# Designing a minibinder against a Microvirgula secretion protein

The site on this secretion protein from Microvirgula poses a problem of mixed chemistry. Its strands present hydrophobic side chains among acidic and basic ones, and the surrounding loops add further charges and exposed backbone. A binder has to cover the nonpolar surface while compensating the polar groups that lose contact with water.

Target sequence: MNTTPIDTVTPFLAAHGIIAGTACLGRSDVVIGRRICLPALVLVYRQEGGELIVCDLAAGVQGGAVRAFLQLVRMLAAGVPQLQRIRGLFLERASDPALSRARARLARILEVKGACWQPVAGDDWLVYTLPGKGPDQCR

The starting design is a helical minibinder of 92 residues that meets the target with three helices.

Starting sequence: MSEEERAERFREAFYEILERIVRRRRRRRRRRSSASEFELAILAVIGFQLESMDLEDLRKEFAYFLRAIAKFAEDPEDIRELRRIYEELERA

Structure prediction before any mutation:
């Protein structure tokens, strides 16, 4: 049986007035993600089971992208019970140092909250387990 | 040719290769596994973040692109195409 992955994040966002569009690879019709555009941030994501993959994260037209992303994460953690972890890999952007600094700041904040770097296929991904979601979480 | 036009040309060629890899992996998969889904996540990360890279970004990141995609590309022609794009970036 070939089934579409369950996507619970996109309907939750829509219920809160945040409409995610399809995100295609280049100019093709190959849909491999979802895009939301908020005043403070642009996020491209995929949901894979209990994991949210941050495929791209950029500042919107207003300031405060890191704060806005963290607020989004809190909203998802509280409202999407199937979601357990967030993963991301940010490529180097020498041409945009402000973006690079914002992404580095976000990574440090998440590390303080318990995120860790995990090697996958030779690359370090930042993995953040949402509060109270781990199966072995003990009080 | 301007740097913007050159960057756009490289991005377009790279996207053609990425599209083939993604379509091929989707057609072959009838069961889901976490490793298979993570491979698509890596391709998505590269494909979406590539969208806004200028020529200097592309030159700096292309060796990484080659290594990351080569781990998952199953068709030797896709790897050869990636090498050609990389060699053209090095000469530019």
């Amino acid at each position: 049986m070939n089934t579409t992955p369950i996507d619970t994040v996109t309907p939750f966002l829509a219920a809160h007035g945040i409409i995610a569009g399809t995100a295609c690879l280049g100019r093709s019709d190959v849909v491999i993600g979802r895009r939301i555009c908020l005043p403070a941030l642009v996020l491209v994501y995929r949901q894979e089971g209990g994991e949210l993959i941050v495929c791209d994260l950029a500042a919107g037209v207003q300031g405060g992208a890191v704060r806005a992303f963290l607020q989004l994460v809190r909203m998802l953690a509280a409202g999407v019970p199937q979601l357990q972890r967030i993963r991301g890999l940010f490529l180097e952007r020498a041409s945009d140092p402000a973006l690079s600094r914002a992404r580095a700041r976000l990574a440090r904040i998440l590390e303080v909250k318990g995120a860790c770097w995990q090697p996958v296929a030779g690359d370090d991904w930042l993995v953040y387990t949402l509060p109270g979601k781990g199966p072995d979480q003990c009080r | 040719m301007s740097e913007e036009e050159r960057a756009e040309r490289f991005r377009e060629a790279f996207y053609e290769i990425l599209e083939r890899i993604v379509r091929r992996r989707r057609r072959r998969r009838r069961r889901r596994s976490s490793a298979s889904e993570f491979e698509l996540a890596i391709l998505a990360v590269i494909g979406f973040q590539l969208e806004s890279m200028d020529l200097e970004d592309l030159r700096k990141e292309f060796a990484y692109f080659l290594r990351a995609i080569a781990k998952f590309a199953e068709d030797p022609e896709d790897i050869r195409e990636l090498r050609r794009i990389y060699e053209e970036l090095e000469r530019a």

All structures and all changes in binding described here are computational predictions, unconfirmed by measurement. Each variant is made from the best design so far, and mutations always refer to the binder.

## V45L and E61M

With V45L and E61M in place, the target is predicted to be engaged far worse than by the starting design. Binder Val45, in helix 2, originally rests against target Leu89 and Trp125, while Glu61, in helix 3, hydrogen bonds to the backbone of target Glu92. Leucine may crowd the first site, and methionine is a poor hydrogen bonding partner. The variant yields no reliable model of the complex, so neither idea can be checked.

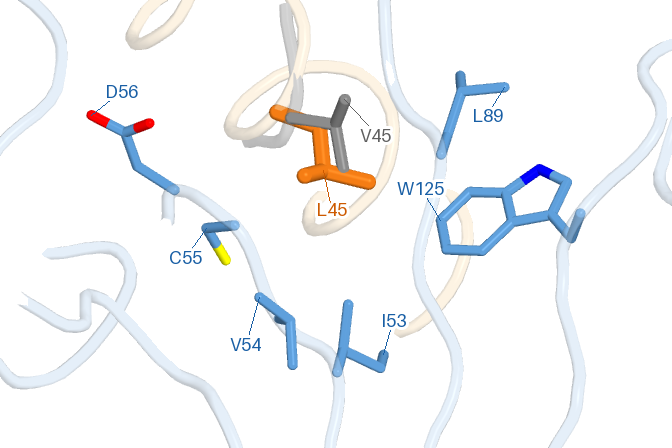
V45L beside target Ile53, Leu89 and Trp125, with the old side chain gray, the new one orange and target residues blue. Throughout, dashed lines are the polar contacts of just the one model drawn; only those that persist from model to model count as bonds in the text.

## A41T, F48T, S52G and D54A

In the A41T, F48T, S52G and D54A variant, predicted recognition of the target is far poorer. In helix 2, Phe48 covers a patch that includes target Ala23, Ile32 and Val44, whereas threonine touches target Asp56 and bonds to the Cys55 backbone. Binder Gly52 loses serine's hydrogen bonds to target Arg93, and Ala54 loses a marginal contact with target Ser95. Binder Thr41 gains a bond to target Arg46 but brings a polar group against Ile53 and Trp125. The cost cannot be assigned to any one mutation.

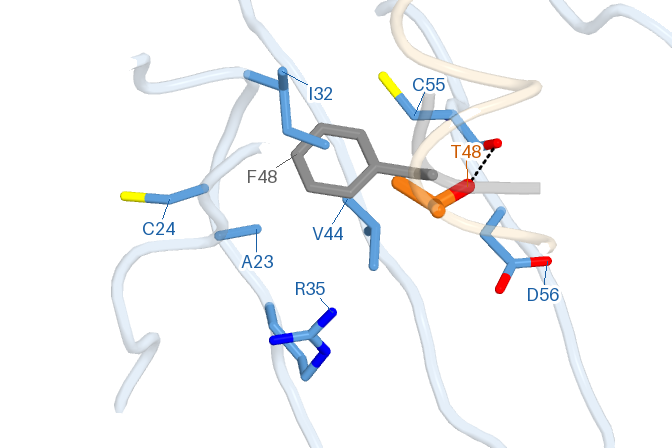
F48T with target Ala23, Ile32, Val44, Cys55 and Asp56.

## R23M, E37D, M53Q and K60P

R23M, E37D, M53Q and K60P are predicted to render the binder far less potent at binding the target. Beforehand, binder Arg23 pairs with target Asp29, Glu37 lies by target Glu48, Met53 covers target Leu91 and Arg93, and Lys60 touches target Ala94. The variant cannot be placed on the target with confidence. Plausible causes include the missing positive charge at 23, a more polar loop at 53 and a proline distorting helix 3.

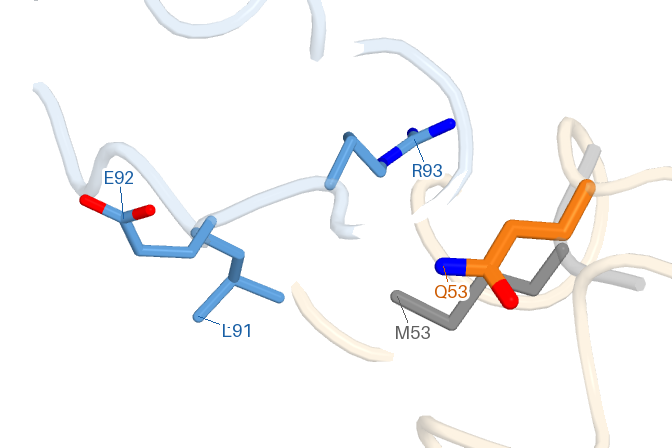
M53Q with target Leu91, Glu92 and Arg93.

## E8R, E61P, K71R and F72R

If E8R, E61P, K71R and F72R are introduced, binding is expected to weaken greatly. Reversing the charge at binder position 8 removes a salt bridge to target Arg27. Pro61 gives up the bond to the backbone of target Glu92 and, lacking an amide hydrogen, probably disturbs helix 3. Binder Arg71 only grazes target Ala121, and position 72 makes no lasting contact before or after.

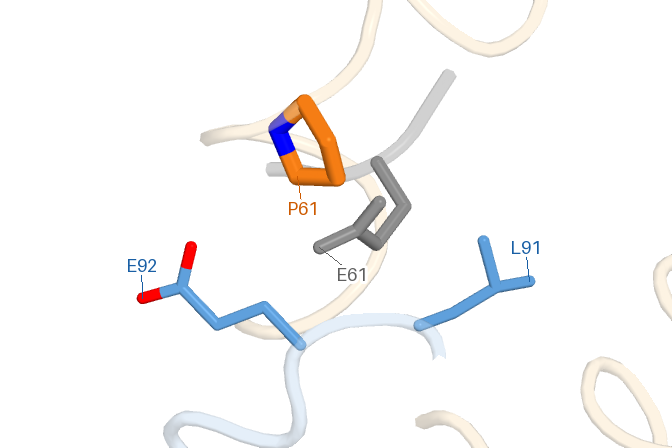
E61P with target Leu91 and Glu92.

## D57S and Y64W

With D57S and Y64W in place, modelled engagement is worse than with the starting design. Binder Asp57, in helix 3, forms a salt bridge with target Arg93 and hydrogen bonds to Ala94 and Ser95 in the same loop. Serine, shorter and neutral, keeps only a bond to Ser95. Binder Trp64 still lies against target Leu91 and Asp123, without tyrosine's hydrogen bond to the latter. The thinner network at 57 seems the likelier cause, though the mutations are not separated.

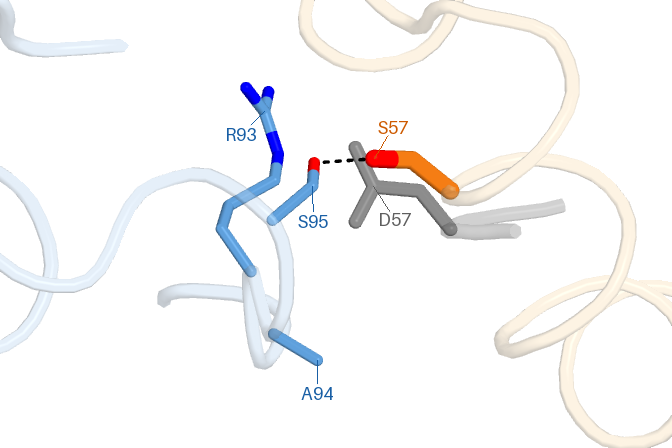
D57S with target Arg93, Ala94 and Ser95.

## L18I and G47V

In the L18I and G47V variant, recognition of the target is predicted to be about unchanged. In helix 1, Ile18 loses most of leucine's contact with target Leu25, while in helix 2, Val47 adds packing against target Leu25 and Ile32. The two effects may cancel. Neither mutation is carried forward.

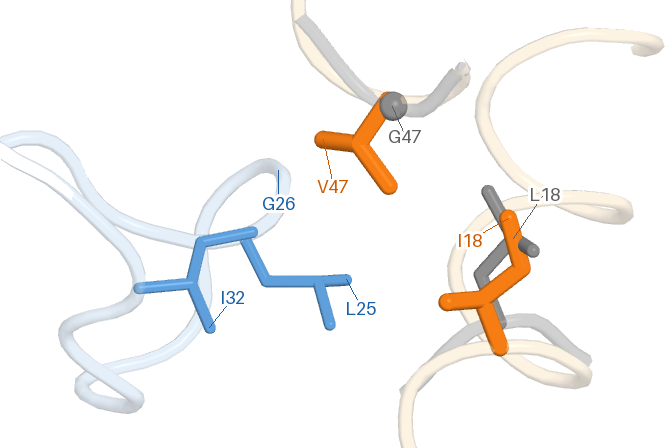
G47V and L18I with target Leu25, Gly26 and Ile32.

## E19Q, R30K, E37D and Y64L

By prediction, E19Q, R30K, E37D and Y64L leave the binder far less potent than the best design so far. Binder Leu64 stays against target Leu91 and Asp123 but has neither tyrosine's ring nor its hydrogen bond. Gln19 keeps target Ser28 and adds Leu25, Asp37 remains near the like charge of target Glu48, and binder position 30 stays out of contact. These modest changes do not readily explain so large a loss.

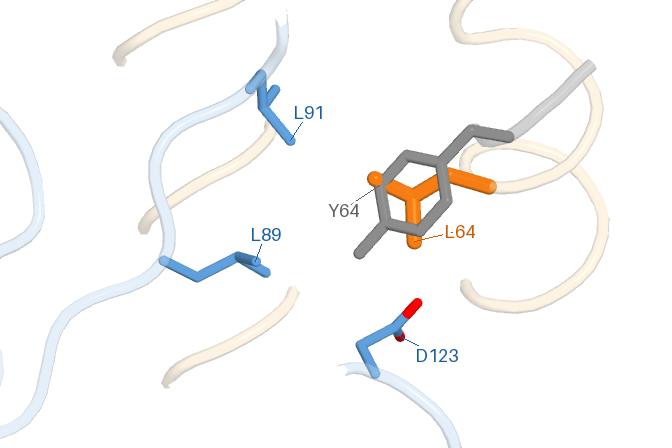
Y64L with target Leu89, Leu91 and Asp123.

## R29P, E37R, F48T and K71R

If R29P, E37R, F48T and K71R are introduced, computed binding stays about the same. Binder Thr48 covers less surface than phenylalanine, touching target Val44, Cys55 and Asp56. Arg37 makes no lasting contact, ending the close approach of like charges at target Glu48, and binder Pro29 is off the interface. Arg71 now forms a salt bridge with target Asp123 and bonds to the Ala121 backbone. Gains may offset losses, but the ring at 48 appears dispensable. The starting design is retained.

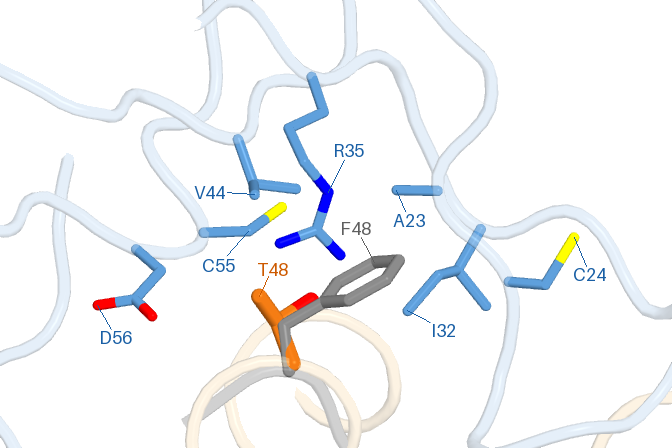
F48T with target Ile32, Val44, Cys55 and Asp56.

## E37Y, A41I, Q49L and F65V

With E37Y, A41I, Q49L and F65V in place, the target is predicted to be engaged far worse. Binder Gln49, in helix 2, hydrogen bonds to the backbone of target Cys55, Leu89 and Leu91. Leucine touches target Leu91 and Arg93 but cannot make those bonds, probably leaving backbone groups covered and unpaired. Binder Val65 also loses phenylalanine's contact with target Leu91. New contacts from Tyr37 to target Glu51 and from Ile41 to target Trp125 do not compensate.

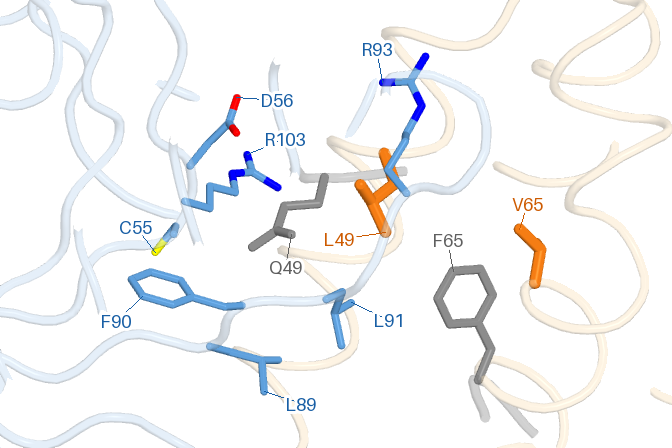
Q49L and F65V with target Cys55, Leu89, Leu91 and Arg93.

## F38E, D54S, E61N and K71R

In the F38E, D54S, E61N and K71R variant, predicted recognition of the target is better. Binder Phe38, in helix 2, merely leans on target Arg87, whereas glutamate forms a salt bridge with it. Arg71 pairs with target Asp123, the loop residue Ser54 hydrogen bonds to target Ser95, and Asn61 preserves the bond to the backbone of target Glu92.

Better matching of polar groups probably explains the gain. No single mutation can be credited, and K71R has already appeared in variants that bring no improvement. All four are carried forward.

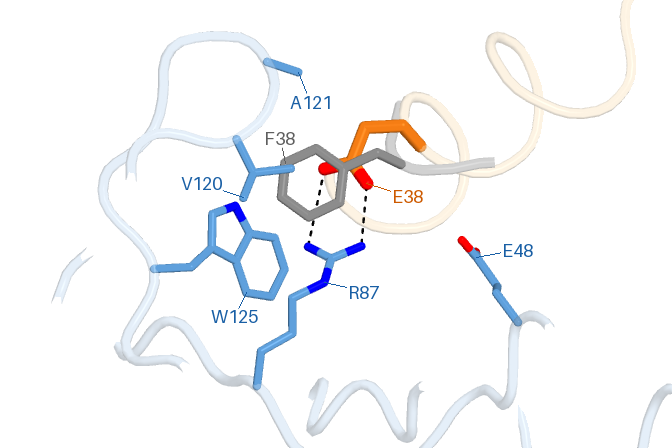
F38E with target Glu48, Arg87, Ala121 and Trp125.

## L18A, V22I, R26H and M53R

L18A, V22I, R26H and M53R are expected to make the binder far less potent than the new best design so far. Helix 1 loses much of its hold: Ala18 no longer reaches target Leu25, Ile22 leaves target Val30 and Ile32, and His26 lacks arginine's bond to the backbone of target Val31. In the binder's loop, Arg53 abandons target Leu91 and sets a positive charge beside target Arg93. Lost packing and repulsion may both contribute.

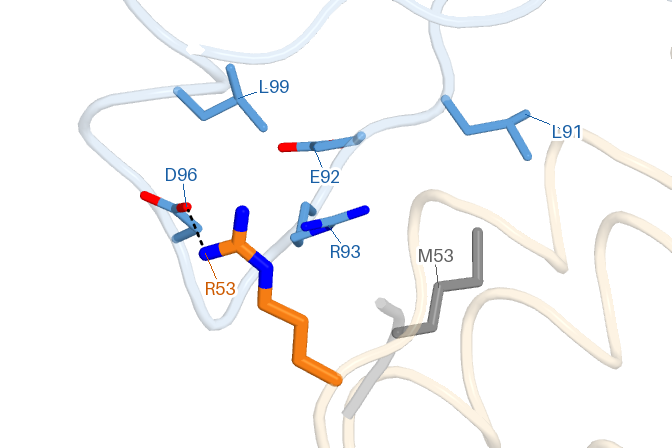
M53R with target Leu91, Glu92 and Arg93.

## F48A and Y64F

If F48A and Y64F are introduced, binding is predicted to improve. Binder Ala48 gives up target Ala23, Cys24 and Ile32 and sits against Val44 and Cys55. Phe64 loses tyrosine's bond to target Asp123 and lies on Leu89 and Leu91, good partners for a nonpolar ring. Binder Ala41 also gains contact with target Trp125, and Ile42 with target Leu89.

Removing bulk may let helix 2 settle against the strands, although either mutation could account for the gain. Both are carried forward.

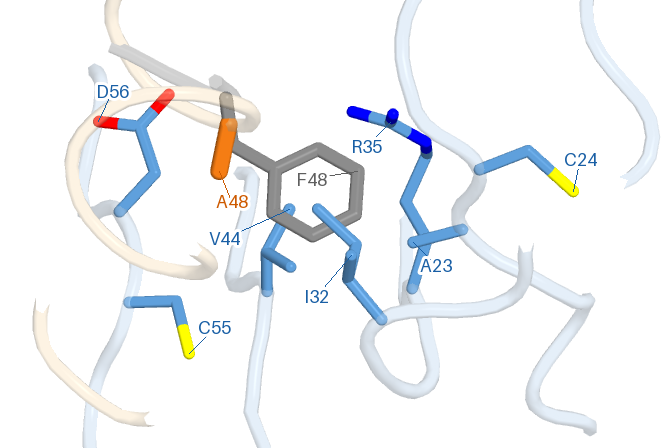
F48A with target Ala23, Cys24, Ile32, Val44 and Cys55.

## Q49Y and M53H

With Q49Y and M53H in place, computed engagement is far worse than with the best design so far. Binder Tyr49 reaches the backbone of target Glu92 but forfeits glutamine's bonds to Cys55, Leu89 and Leu91. His53 hydrogen bonds to target Arg93 while losing Leu91. As with Q49L, the result suggests that the glutamine amide, which both donates and accepts hydrogen bonds, is hard to replace, though His53 may share the cost.

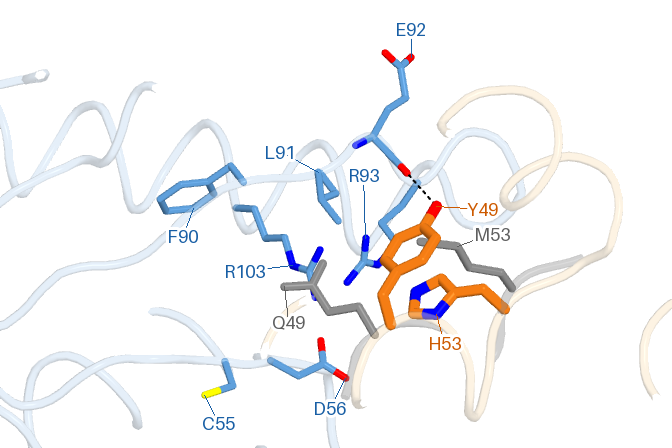
Q49Y and M53H with target Cys55, Leu91, Glu92 and Arg93.

## S52G and M53F

In the S52G and M53F variant, modelled recognition of the target is about the same. Binder Gly52 loses the side chain bond to target Arg93 but keeps the one made by its backbone. Phe53 covers target Leu91 and Arg93 as methionine does, suggesting that nonpolar character matters more here than exact shape. Neither mutation is kept.

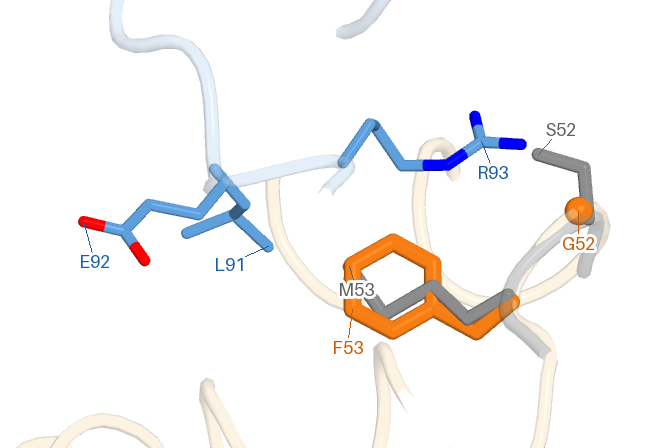
M53F and S52G with target Leu91, Glu92 and Arg93.

## R23D, E38Q, I46L and A48F

R23D, E38Q, I46L and A48F are predicted to render the binder less potent. Binder Asp23 loses arginine's salt bridge to target Asp29, and neutral Gln38 loses the one to target Arg87. Position 46 only brushes target Leu91 with either side chain. Restoring binder Phe48 recovers contact with target Ala23, Cys24 and Ile32, yet does not rescue the variant. The lost charge pairs, the added bulk or both may be responsible.

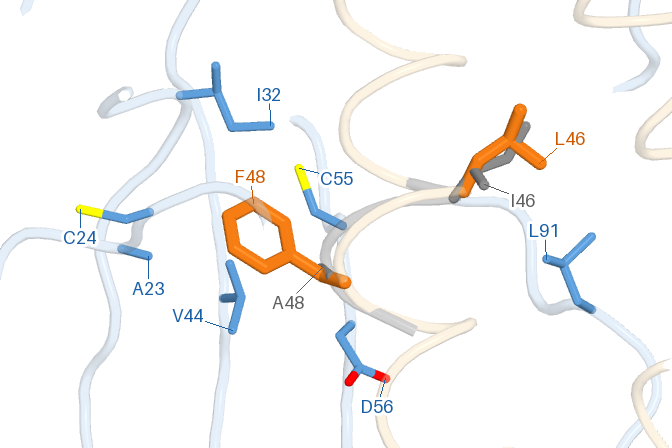
A48F and I46L with target Ala23, Cys24, Ile32, Val44 and Leu91.

## L18F and R26D

If L18F and R26D are introduced, binding is expected to weaken. Binder Phe18 still rests on target Leu25. Asp26 removes a positive charge near target Arg46, but it is short and cannot donate arginine's hydrogen bond to the backbone of target Val31. Binder Glu19 and Val22 also lose target Leu25, suggesting that one or both mutations unseat helix 1.

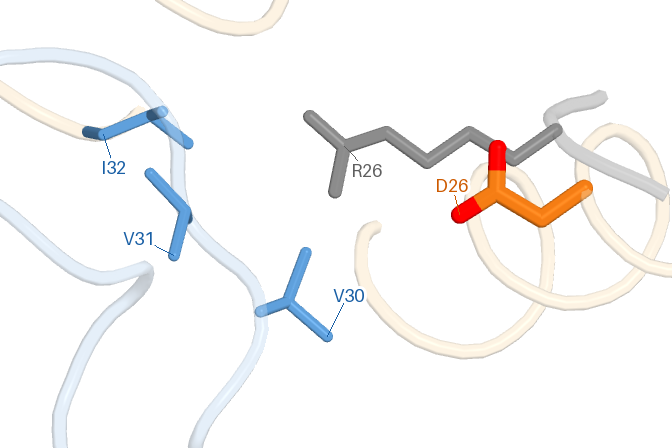
R26D with target Val30, Val31 and Ile32.

## L18R and M53P

With L18R and M53P in place, the target is predicted to be engaged far worse. Binder Pro53 loses methionine's contacts with target Leu91 and Arg93 and may reshape its own loop. Arg18 still touches target Leu25 but brings a charge to a nonpolar contact, and nearby binder Tyr15 loses target Leu25 and Gly26. Either mutation could be costly.

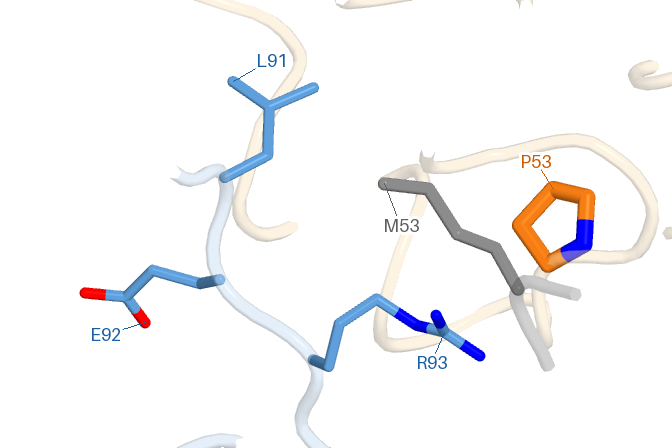
M53P with target Leu91, Glu92 and Arg93.

## The final design

The best design overall is the F48A and Y64F variant, which also carries F38E, D54S, E61N and K71R. It is predicted to bind far better than the starting design, and its interface is modelled with confidence.

Final sequence: MSEEERAERFREAFYEILERIVRRRRRRRRRRSSASEEELAILAVIGAQLESMSLEDLRKNFAFFLRAIARFAEDPEDIRELRRIYEELERA

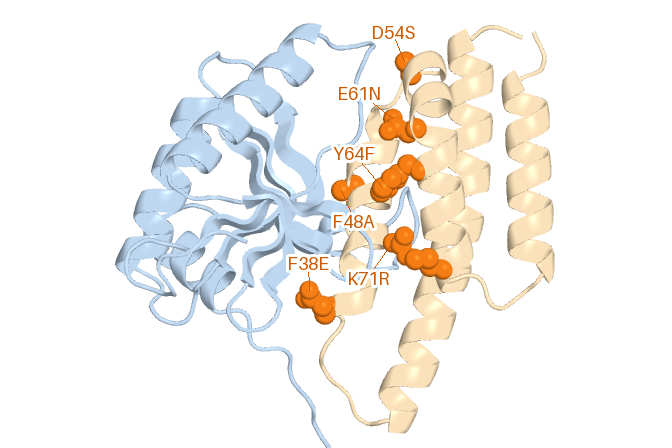
The final complex, with the target pale blue, the binder pale orange and side chains that differ from the start as orange spheres.

## What this target wants from a binder

Because the mutations come in groups, preferences at single positions are inferences. At the center, the predictions favor glutamine at binder position 49, bonded to the backbone of target Cys55, Leu89 and Leu91. Around it, the binder's nonpolar Ala41, Ile42, Ala44, Val45 and Ala48 fit against the target's hydrophobic surface, with no need for a ring at 48. Target Leu91 is best covered by methionine or phenylalanine at binder position 53 and phenylalanine at 64.

Along the target loop from Glu92 to Ser95, the predictions favor aspartate at binder position 57, supported by the polar Ser54 and Asn61. At the edges they favor complementary charges: binder Arg23 with target Asp29, Glu38 with target Arg87, and Arg71 with target Asp123. Helix 1 does best with an aliphatic residue such as leucine at 18, against target Leu25, and arginine at 26, reaching the backbone of target Val31.

The predictions disfavor prolines at 60 or 61 in helix 3, polar or charged residues or proline at 53, and exchanging the hydrogen bonds of Gln49 for hydrophobic bulk.